Mutating an antibody Fv against an ABM domain-containing protein

The target is an ABM domain-containing protein: MIKIVAKNTIKIEEKETYIKLAKELIEKSRQEAGCISYSLFEDLNDESVLTFIEEWQDQKAIDLHNNSDHFKLLFPLLVNLSVGSFEVNLYKEV

The starting Fv, with heavy (H:) and light (L:) chains each numbered sequentially: VH: QVQLVQSGAEVKKPGSSVKVSCKASGGISSSPIISWVRQAPGQGLEYLGYIVIEYSLARYNQKFKGRVTITADKSTSTAYMELSSLRSEDTAVYYCARLIDVSDNDDAVDYWGQGTMVTVSS VL: DVVMTQSPLSLPVTLGQPASISCRSSQSLRFIYLESELYWFQQRPGQSPRRLIYKVSNRASGVPDRFSGSGSGTDFTLKISRVEAEDVGVYYCMQDHALLPTFGQGTKLEIK

The predicted pose of the binder on its target:
Amino acid sequence: MIKIVAKNTIKIEEKETYIKLAKELIEKSRQEAGCISYSLFEDLNDESVLTFIEEWQDQKAIDLHNNSDHFKLLFPLLVNLSVGSFEVNLYKEV
Amino acid sequence: QVQLVQSGAEVKKPGSSVKVSCKASGGISSSPIISWVRQAPGQGLEYLGYIVIEYSLARYNQKFKGRVTITADKSTSTAYMELSSLRSEDTAVYYCARLIDVSDNDDAVDYWGQGTMVTVSS
Amino acid sequence: DVVMTQSPLSLPVTLGQPASISCRSSQSLRFIYLESELYWFQQRPGQSPRRLIYKVSNRASGVPDRFSGSGSGTDFTLKISRVEAEDVGVYYCMQDHALLPTFGQGTKLEIK
């Protein structure tokens, strides 16, 4: 099991559109066989910071996700609504 | 196969608006993103913006500062580009195109509408 | 917006000789999880543009192998190994970084 924490600062005026697109990405990603969980969270101290927290079975599942049609369409759209790029960290349970 | 058919040429006065249509044969779902590009006589290509059909999400080149509006109607497989507050500098051929696709194989192929001449003169 | 700068803007070439066109972006086209979305288009006189190269170095369908693309980061190149008469036209680079495309100014290739 691999956990991904993908932190992103958004353009605040685009927040409603960002969340709409993110919900589509979440819904489609949850249907992938290797997806254990996939959710979006708002930082309690900064409403412009939205973070995906994901759990995947293994690296192969992550590679399939990154090459999926829904990721290839939706991820660039989310980047376009953001200030800068995502900060992405991968974790294993200890 | 995808074919993009645009509305006919238009002659407009400065300060008015124009709305160009682009109908996709073969269904709009095979082209999730429709791009709009223009070319003034003797000039280069200029990207105006795009629309993601499924989400009705339009994004625009900042140069046009709210003068351009891109929409789509899924039921008719038609995209639209409206340019307002027309100036003589907006005289150009306007193209819709399928330039961006999610599939690696489809990146090898592009589709362009036939172009719509818009002439702005008093 | 990402500004694409082409060089040269005018390129007279002798038939059978090589040609090279440079395209520079105002910011890197490298991005986490995304391939560099750098394209080359050809527009022959009186025609609509057509895609030559996609994702830096891949030839589009039906494009002769005398056309090649290369580059990374901010610097990209289109090469024609041997120019033929049919290659006359204007060549554009286009970036599609995060689905916000912009074109270069164009390079007019002519036979001298």

Nothing here comes from an assay; all structures and effects on binding are a model's predictions.

1. H:Tyr50Phe + L:Tyr33Thr + L:Leu34Val lowers predicted affinity, so the starting design remains the parent. In the parent, H:Tyr50 in CDR-H2 rests on target Leu77, while in CDR-L1, L:Tyr33 meets target Phe71, Phe75 and Val88, and L:Leu34 meets Phe75 and Pro76. The mutant cannot be placed reliably. Shrinking two side chains on a hydrophobic patch is a plausible cause, but no mutation is isolated.

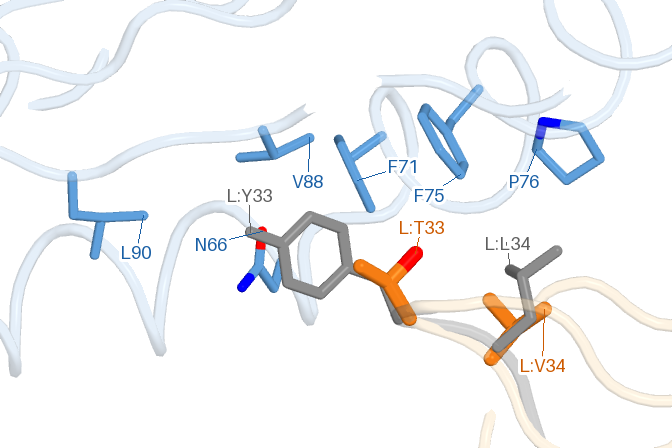
L:Tyr33Thr + L:Leu34Val near target Phe71, Phe75, Pro76 and Val88, with old side chains gray, new ones orange and target residues blue. Each close-up shows one of several predicted models, with close polar atoms joined by dashes; the description keeps to bonds found in a majority of the models.

2. H:Val52Trp gives a large predicted loss and is dropped. This CDR-H2 valine sits against Leu77 on a target helix. No dependable pose emerges with tryptophan, which suggests that the spot has too little room for an indole ring.

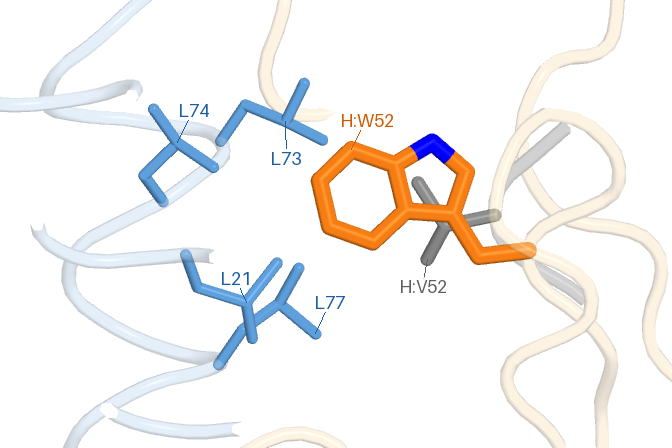
H:Val52Trp beside target Leu21, Leu73, Leu74 and Leu77.

3. With H:Val52Trp + H:Tyr55Trp + H:Arg59Asn, all in CDR-H2, predicted affinity falls steeply and the parent stays. H:Tyr55 normally lies against target Leu21, Glu24 and Leu74, and H:Arg59 forms a salt bridge with Glu14 and a hydrogen bond with Asn80. The new contacts are uncertain. Since H:Val52Trp is damaging alone, this step says little about the other two mutations.

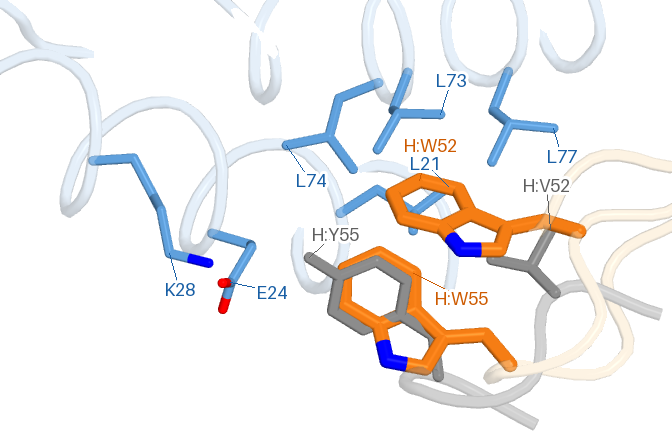
H:Tyr55Trp + H:Val52Trp with target Leu21, Glu24, Leu74 and Leu77.

4. H:Tyr55Phe + L:Ile32Leu + L:Ala98Asp is far inferior by the score and is discarded. It removes the H:Tyr55 hydroxyl, reshapes a CDR-L1 residue touching target Val88, and adds a charge in CDR-L3 where alanine grazes target Pro76, Val79 and Asn80. Burying a carboxylate there could be costly, though without a trustworthy pose that is only an inference.

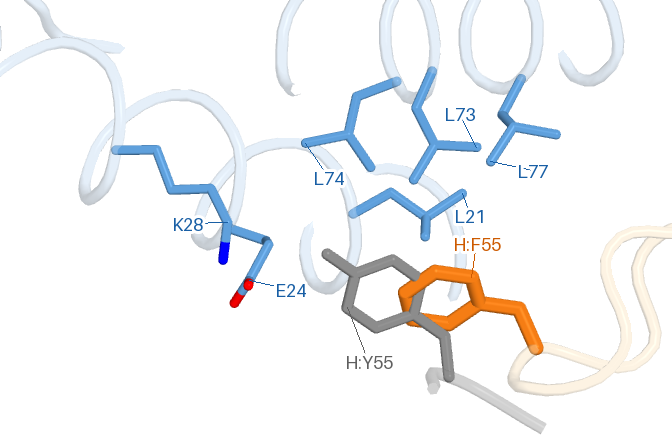
H:Tyr55Phe among target Leu21, Glu24, Lys28 and Leu74.

5. L:Phe31Met leaves predicted affinity about level and is not kept. The CDR-L1 phenylalanine touches target Val79 and Ser85, whereas methionine settles on Phe75. Nearby, L:Tyr33 trades target Phe75 for Asn66, and L:Leu34 picks up Phe71. The loop seems to exchange one set of contacts for another of similar worth.

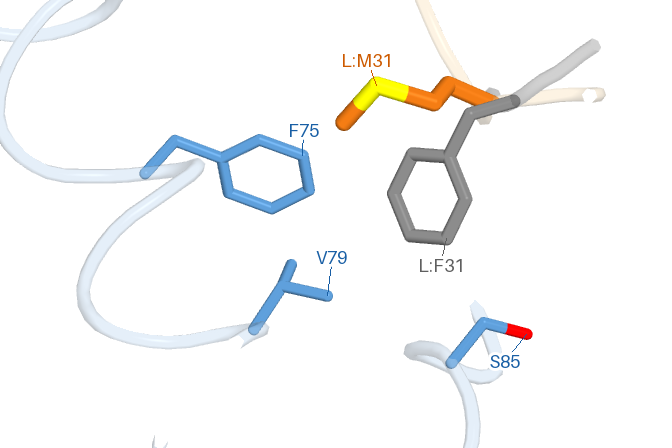
L:Phe31Met next to target Phe75, Val79 and Ser85.

6. H:Tyr55Val + L:Ala98Leu roughly ties with the parent, which stays. Valine keeps target Leu21 but gives up Glu24 and Leu74. Leucine reaches target Val79, with a backbone hydrogen bond to Asn80, while L:Lys55 ends up near the like charge of target Lys72. A light-chain gain may be cancelling a heavy-chain loss.

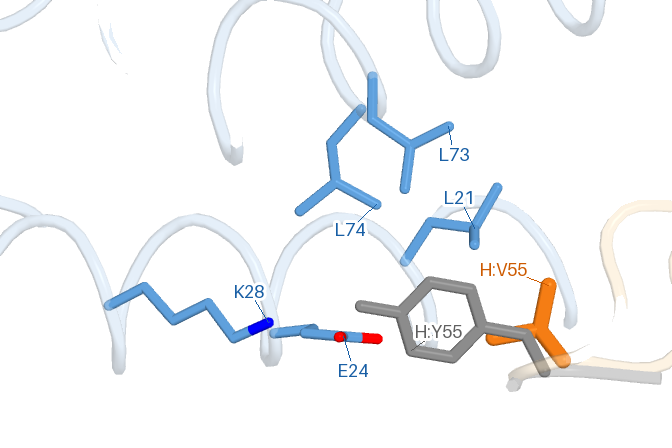
H:Tyr55Val with target Leu21, Glu24 and Leu74.

7. The H:Leu57Tyr + L:Phe31Arg variant is expected to be a weaker binder and is set aside. In the parent, H:Leu57 of CDR-H2 lies against target Leu21 and Leu77. The mutant has no clear binding mode; either the bulkier ring among those leucines or the new charge near target Val79 could be responsible.

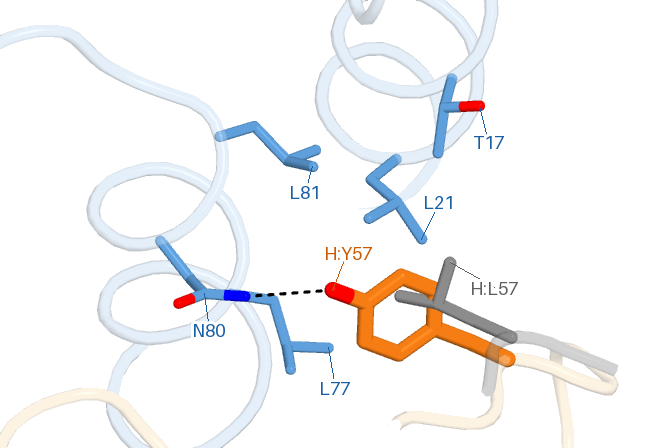
H:Leu57Tyr near target Thr17, Leu21 and Leu77.

8. Predicted affinity is much lower with H:Arg59Ser, so arginine stays. Serine is uncharged and probably too short to replace the links to target Glu14 and Asn80. The mutant complex is too uncertain to show which interaction is missed most.

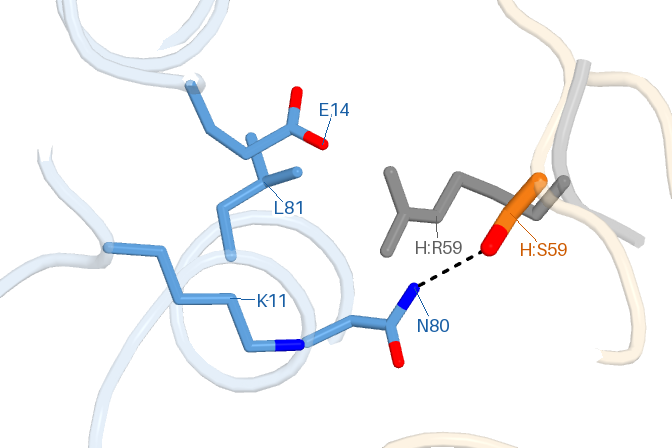
H:Arg59Ser with target Lys11, Glu14, Asn80 and Leu81.

9. L:Phe31Trp + L:Ala98Tyr brings a predicted loss and is rejected. Both positions border target Val79, and both now carry larger aromatic side chains. Crowding is a reasonable guess, but there is no reliable structure to confirm it.

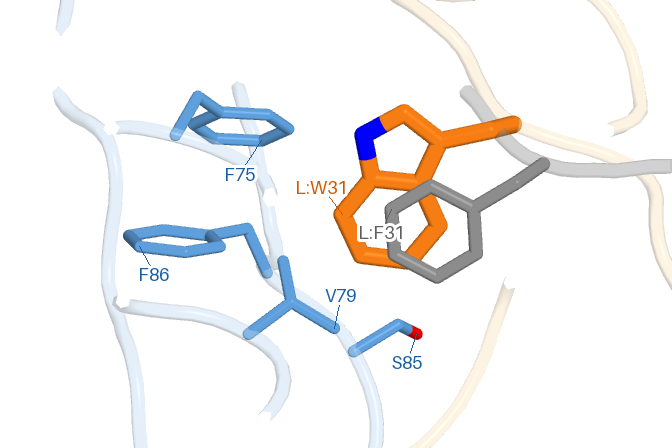
L:Phe31Trp beside target Phe75, Val79, Ser85 and Phe86.

10. With L:Ala98Met, predicted affinity rises, and this becomes the parent. Where alanine only brushes the surface, methionine presses against target Pro76 and Val79 and makes a backbone hydrogen bond to Asn80. A flexible, nonpolar chain apparently fills unused space. L:Leu100 also gains contact with target Asn80. The gain comes despite losing the H:Arg59 salt bridge to target Glu14 and the L:Ile32 contact with Val88, so that bridge looks dispensable.

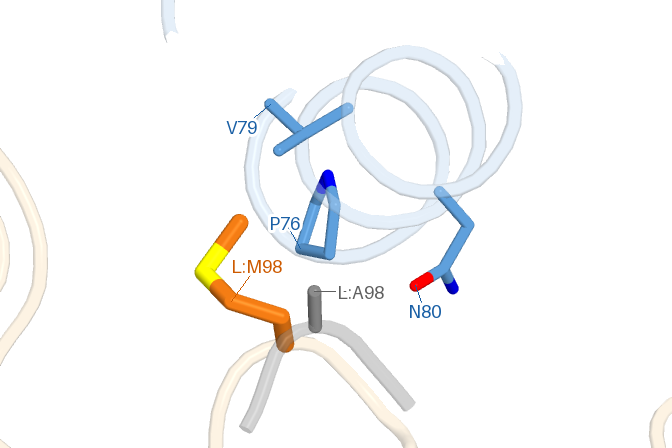
L:Ala98Met against target Pro76, Val79 and Asn80.

11. H:Glu54Lys + L:Tyr33Phe + L:Asp96Glu is superior by the score, and all three carry forward. In CDR-H2, H:Glu54 faces the like charge of target Glu24; lysine turns this into a salt bridge, although it sits near target Lys28. L:Phe33 keeps target Phe71 and Val88 and adds Asn66, while the CDR-L3 residue has no lasting contact before or after. Hydrogen bonds appear from H:Tyr55 to target Glu24 and from H:Arg59 to Asn80, which L:Leu100 releases. The charge reversal is an attractive explanation, but it is not tested alone.

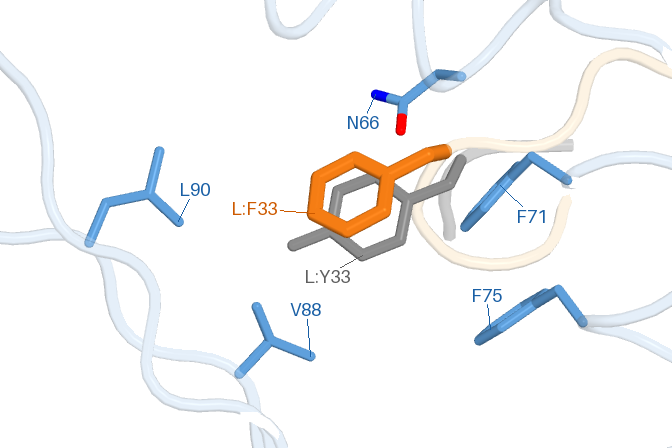
L:Tyr33Phe among target Asn66, Phe71, Phe75 and Val88.

12. A large predicted loss follows H:Ile33Val + H:Tyr50Arg + L:Leu99Tyr, and none is kept. L:Leu99 in CDR-L3 packs against target Leu73 and Pro76, whereas tyrosine merely skims Asn80. Shortening H:Ile33 in CDR-H1 removes its faint contact with target Leu73, and H:Arg50 brings a charge near Leu77 and Asn80 while hardly engaging them. Poorer coverage of this hydrophobic helix face probably contributes.

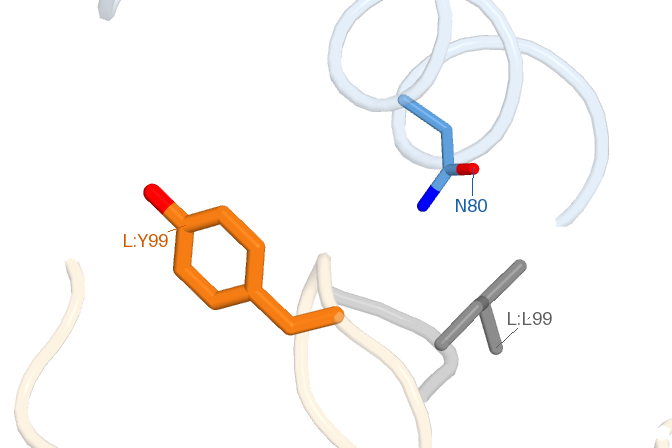
L:Leu99Tyr near target Asn80, with the old binder laid onto the new pose.

13. H:Leu57Ile + L:Phe31Tyr makes little difference to predicted affinity, and the parent stands. L:Tyr31 retains the contacts with target Phe75 and Ser85 and adds a hydrogen bond to the Phe86 backbone. H:Ile57 touches target Leu21 in place of Leu77, and H:Val52 gains Leu73. The added contacts yield no net benefit, possibly because the isoleucine offsets them.

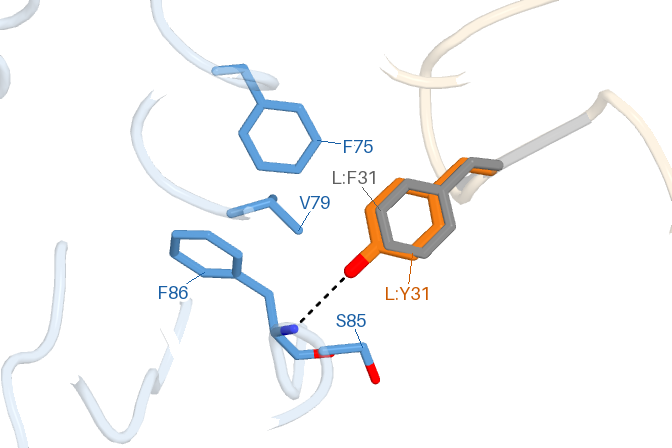
L:Phe31Tyr with target Phe75, Val79, Ser85 and Phe86.

14. H:Ala108Lys + L:Leu34Met is about equal by the score and is not adopted. Methionine contacts target Lys72 but surrenders leucine's hold on Phe71 and Phe75, apparently an even trade. Neither side chain at the CDR-H3 position engages the target steadily, and elsewhere H:Lys65 comes near the like charge of target Lys11.

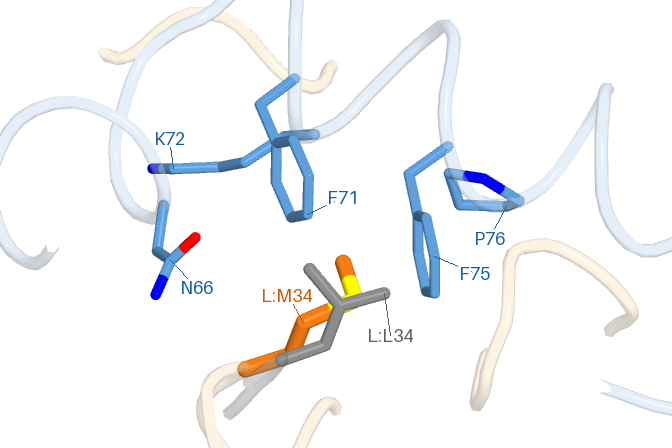
L:Leu34Met beside target Phe71, Lys72 and Phe75.

15. Predicted affinity is higher with L:Leu29Asp + L:Phe31Tyr + L:Leu34Met, which becomes the parent. L:Tyr31 again bonds to the target Phe86 backbone and now covers Val79 as well as Phe75 and Ser85. L:Met34 reaches target Lys72 while keeping Phe71 and Phe75. L:Phe33 gains target Phe75, and H:Val52 gains Leu73. Two of these mutations have appeared in neutral steps, so they may work best together. Alternatively, L:Asp29 may influence the shape of CDR-L1, though like the leucine it has no stable target contact.

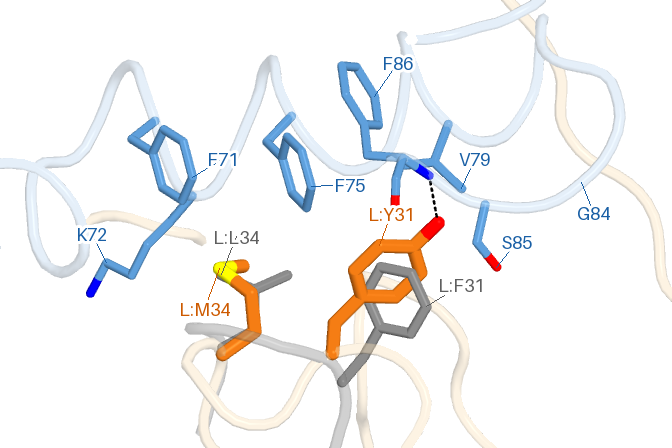
L:Leu34Met + L:Phe31Tyr with target Phe71, Lys72, Phe75, Val79 and Phe86.

16. H:Ser56Gly + L:Pro101Ala yields a predicted gain, and both are kept. Neither position holds onto the target before or after. Around them, H:Ile33 gains packing on target Leu73, H:Leu57 reaches Leu21, and H:Arg59 hydrogen-bonds to the Pro76 backbone, while L:Leu99 loses Pro76. Adding glycine and removing proline both free the backbone, which may let CDR-H2 and CDR-L3 settle differently.

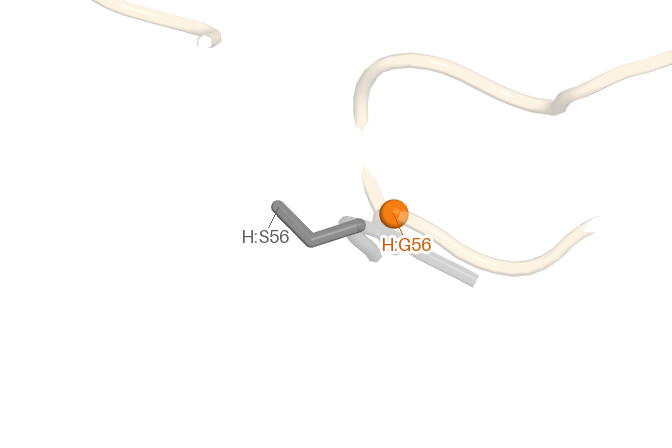
H:Ser56Gly, with no target residue close enough to draw.

17. After L:Glu35Lys, predicted affinity is essentially unchanged, and the parent is retained. Neither side chain at this CDR-L1 position makes a persistent target contact. The salt bridge from H:Asp104 to target Lys72 disappears without an evident penalty.

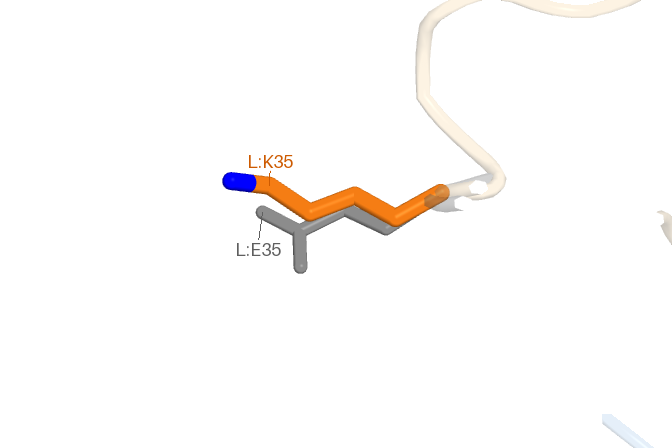
L:Glu35Lys, with no target residue near enough to be shown.

The best design is the one from step 16, expected to be a far stronger binder than the start, with a confidently modelled interface. It carries H:Glu54Lys + H:Ser56Gly + L:Leu29Asp + L:Phe31Tyr + L:Tyr33Phe + L:Leu34Met + L:Asp96Glu + L:Ala98Met + L:Pro101Ala.

Its sequence is: VH: QVQLVQSGAEVKKPGSSVKVSCKASGGISSSPIISWVRQAPGQGLEYLGYIVIKYGLARYNQKFKGRVTITADKSTSTAYMELSSLRSEDTAVYYCARLIDVSDNDDAVDYWGQGTMVTVSS VL: DVVMTQSPLSLPVTLGQPASISCRSSQSDRYIFMESELYWFQQRPGQSPRRLIYKVSNRASGVPDRFSGSGSGTDFTLKISRVEAEDVGVYYCMQEHMLLATFGQGTKLEIK

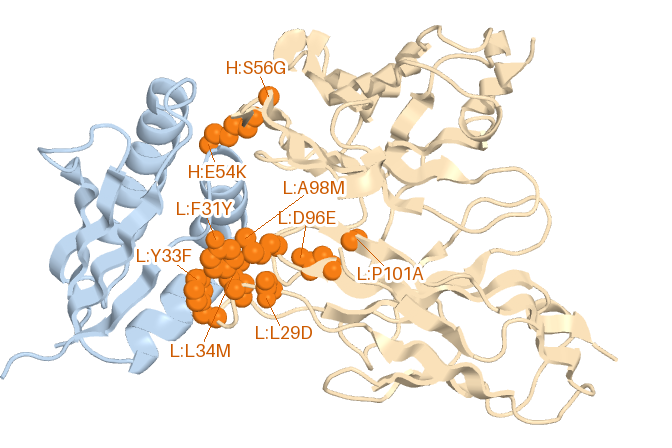
The whole final complex, with the target pale blue, the binder pale orange and side chains that differ from the start as orange spheres.

Against this target, the predictions favor well-fitted nonpolar side chains over a mostly helical surface. H:Ile33, H:Val52, H:Tyr55, H:Leu57, H:Val102 and L:Leu99 cover the cluster of target Leu21, Leu73, Leu74 and Leu77. Aromatic rings and flexible methionines at L:Tyr31, L:Phe33, L:Met34 and L:Met98 cover target Phe71, Phe75, Pro76 and Val79. Only L:Ala98Met shows a predicted gain on its own; the other retained mutations are supported as groups.

Around that core, the favored design supplies matching polar partners: H:Lys54 and H:Tyr55 for target Glu24, the long H:Arg59 side chain for Pro76 and Asn80, and L:Tyr31 for the Phe86 backbone. H:Asp104 pairs with target Lys72, though that bridge appears less important.

The predictions argue most directly against tryptophan in place of H:Val52 and serine in place of H:Arg59. More tentatively, since the evidence comes from combined mutations, they disfavor shrinking the CDR-L1 residues over target Phe71 and Phe75, placing new charges beside target Leu77 or Val79, and putting bulkier rings at H:57, L:31, L:98 or L:99.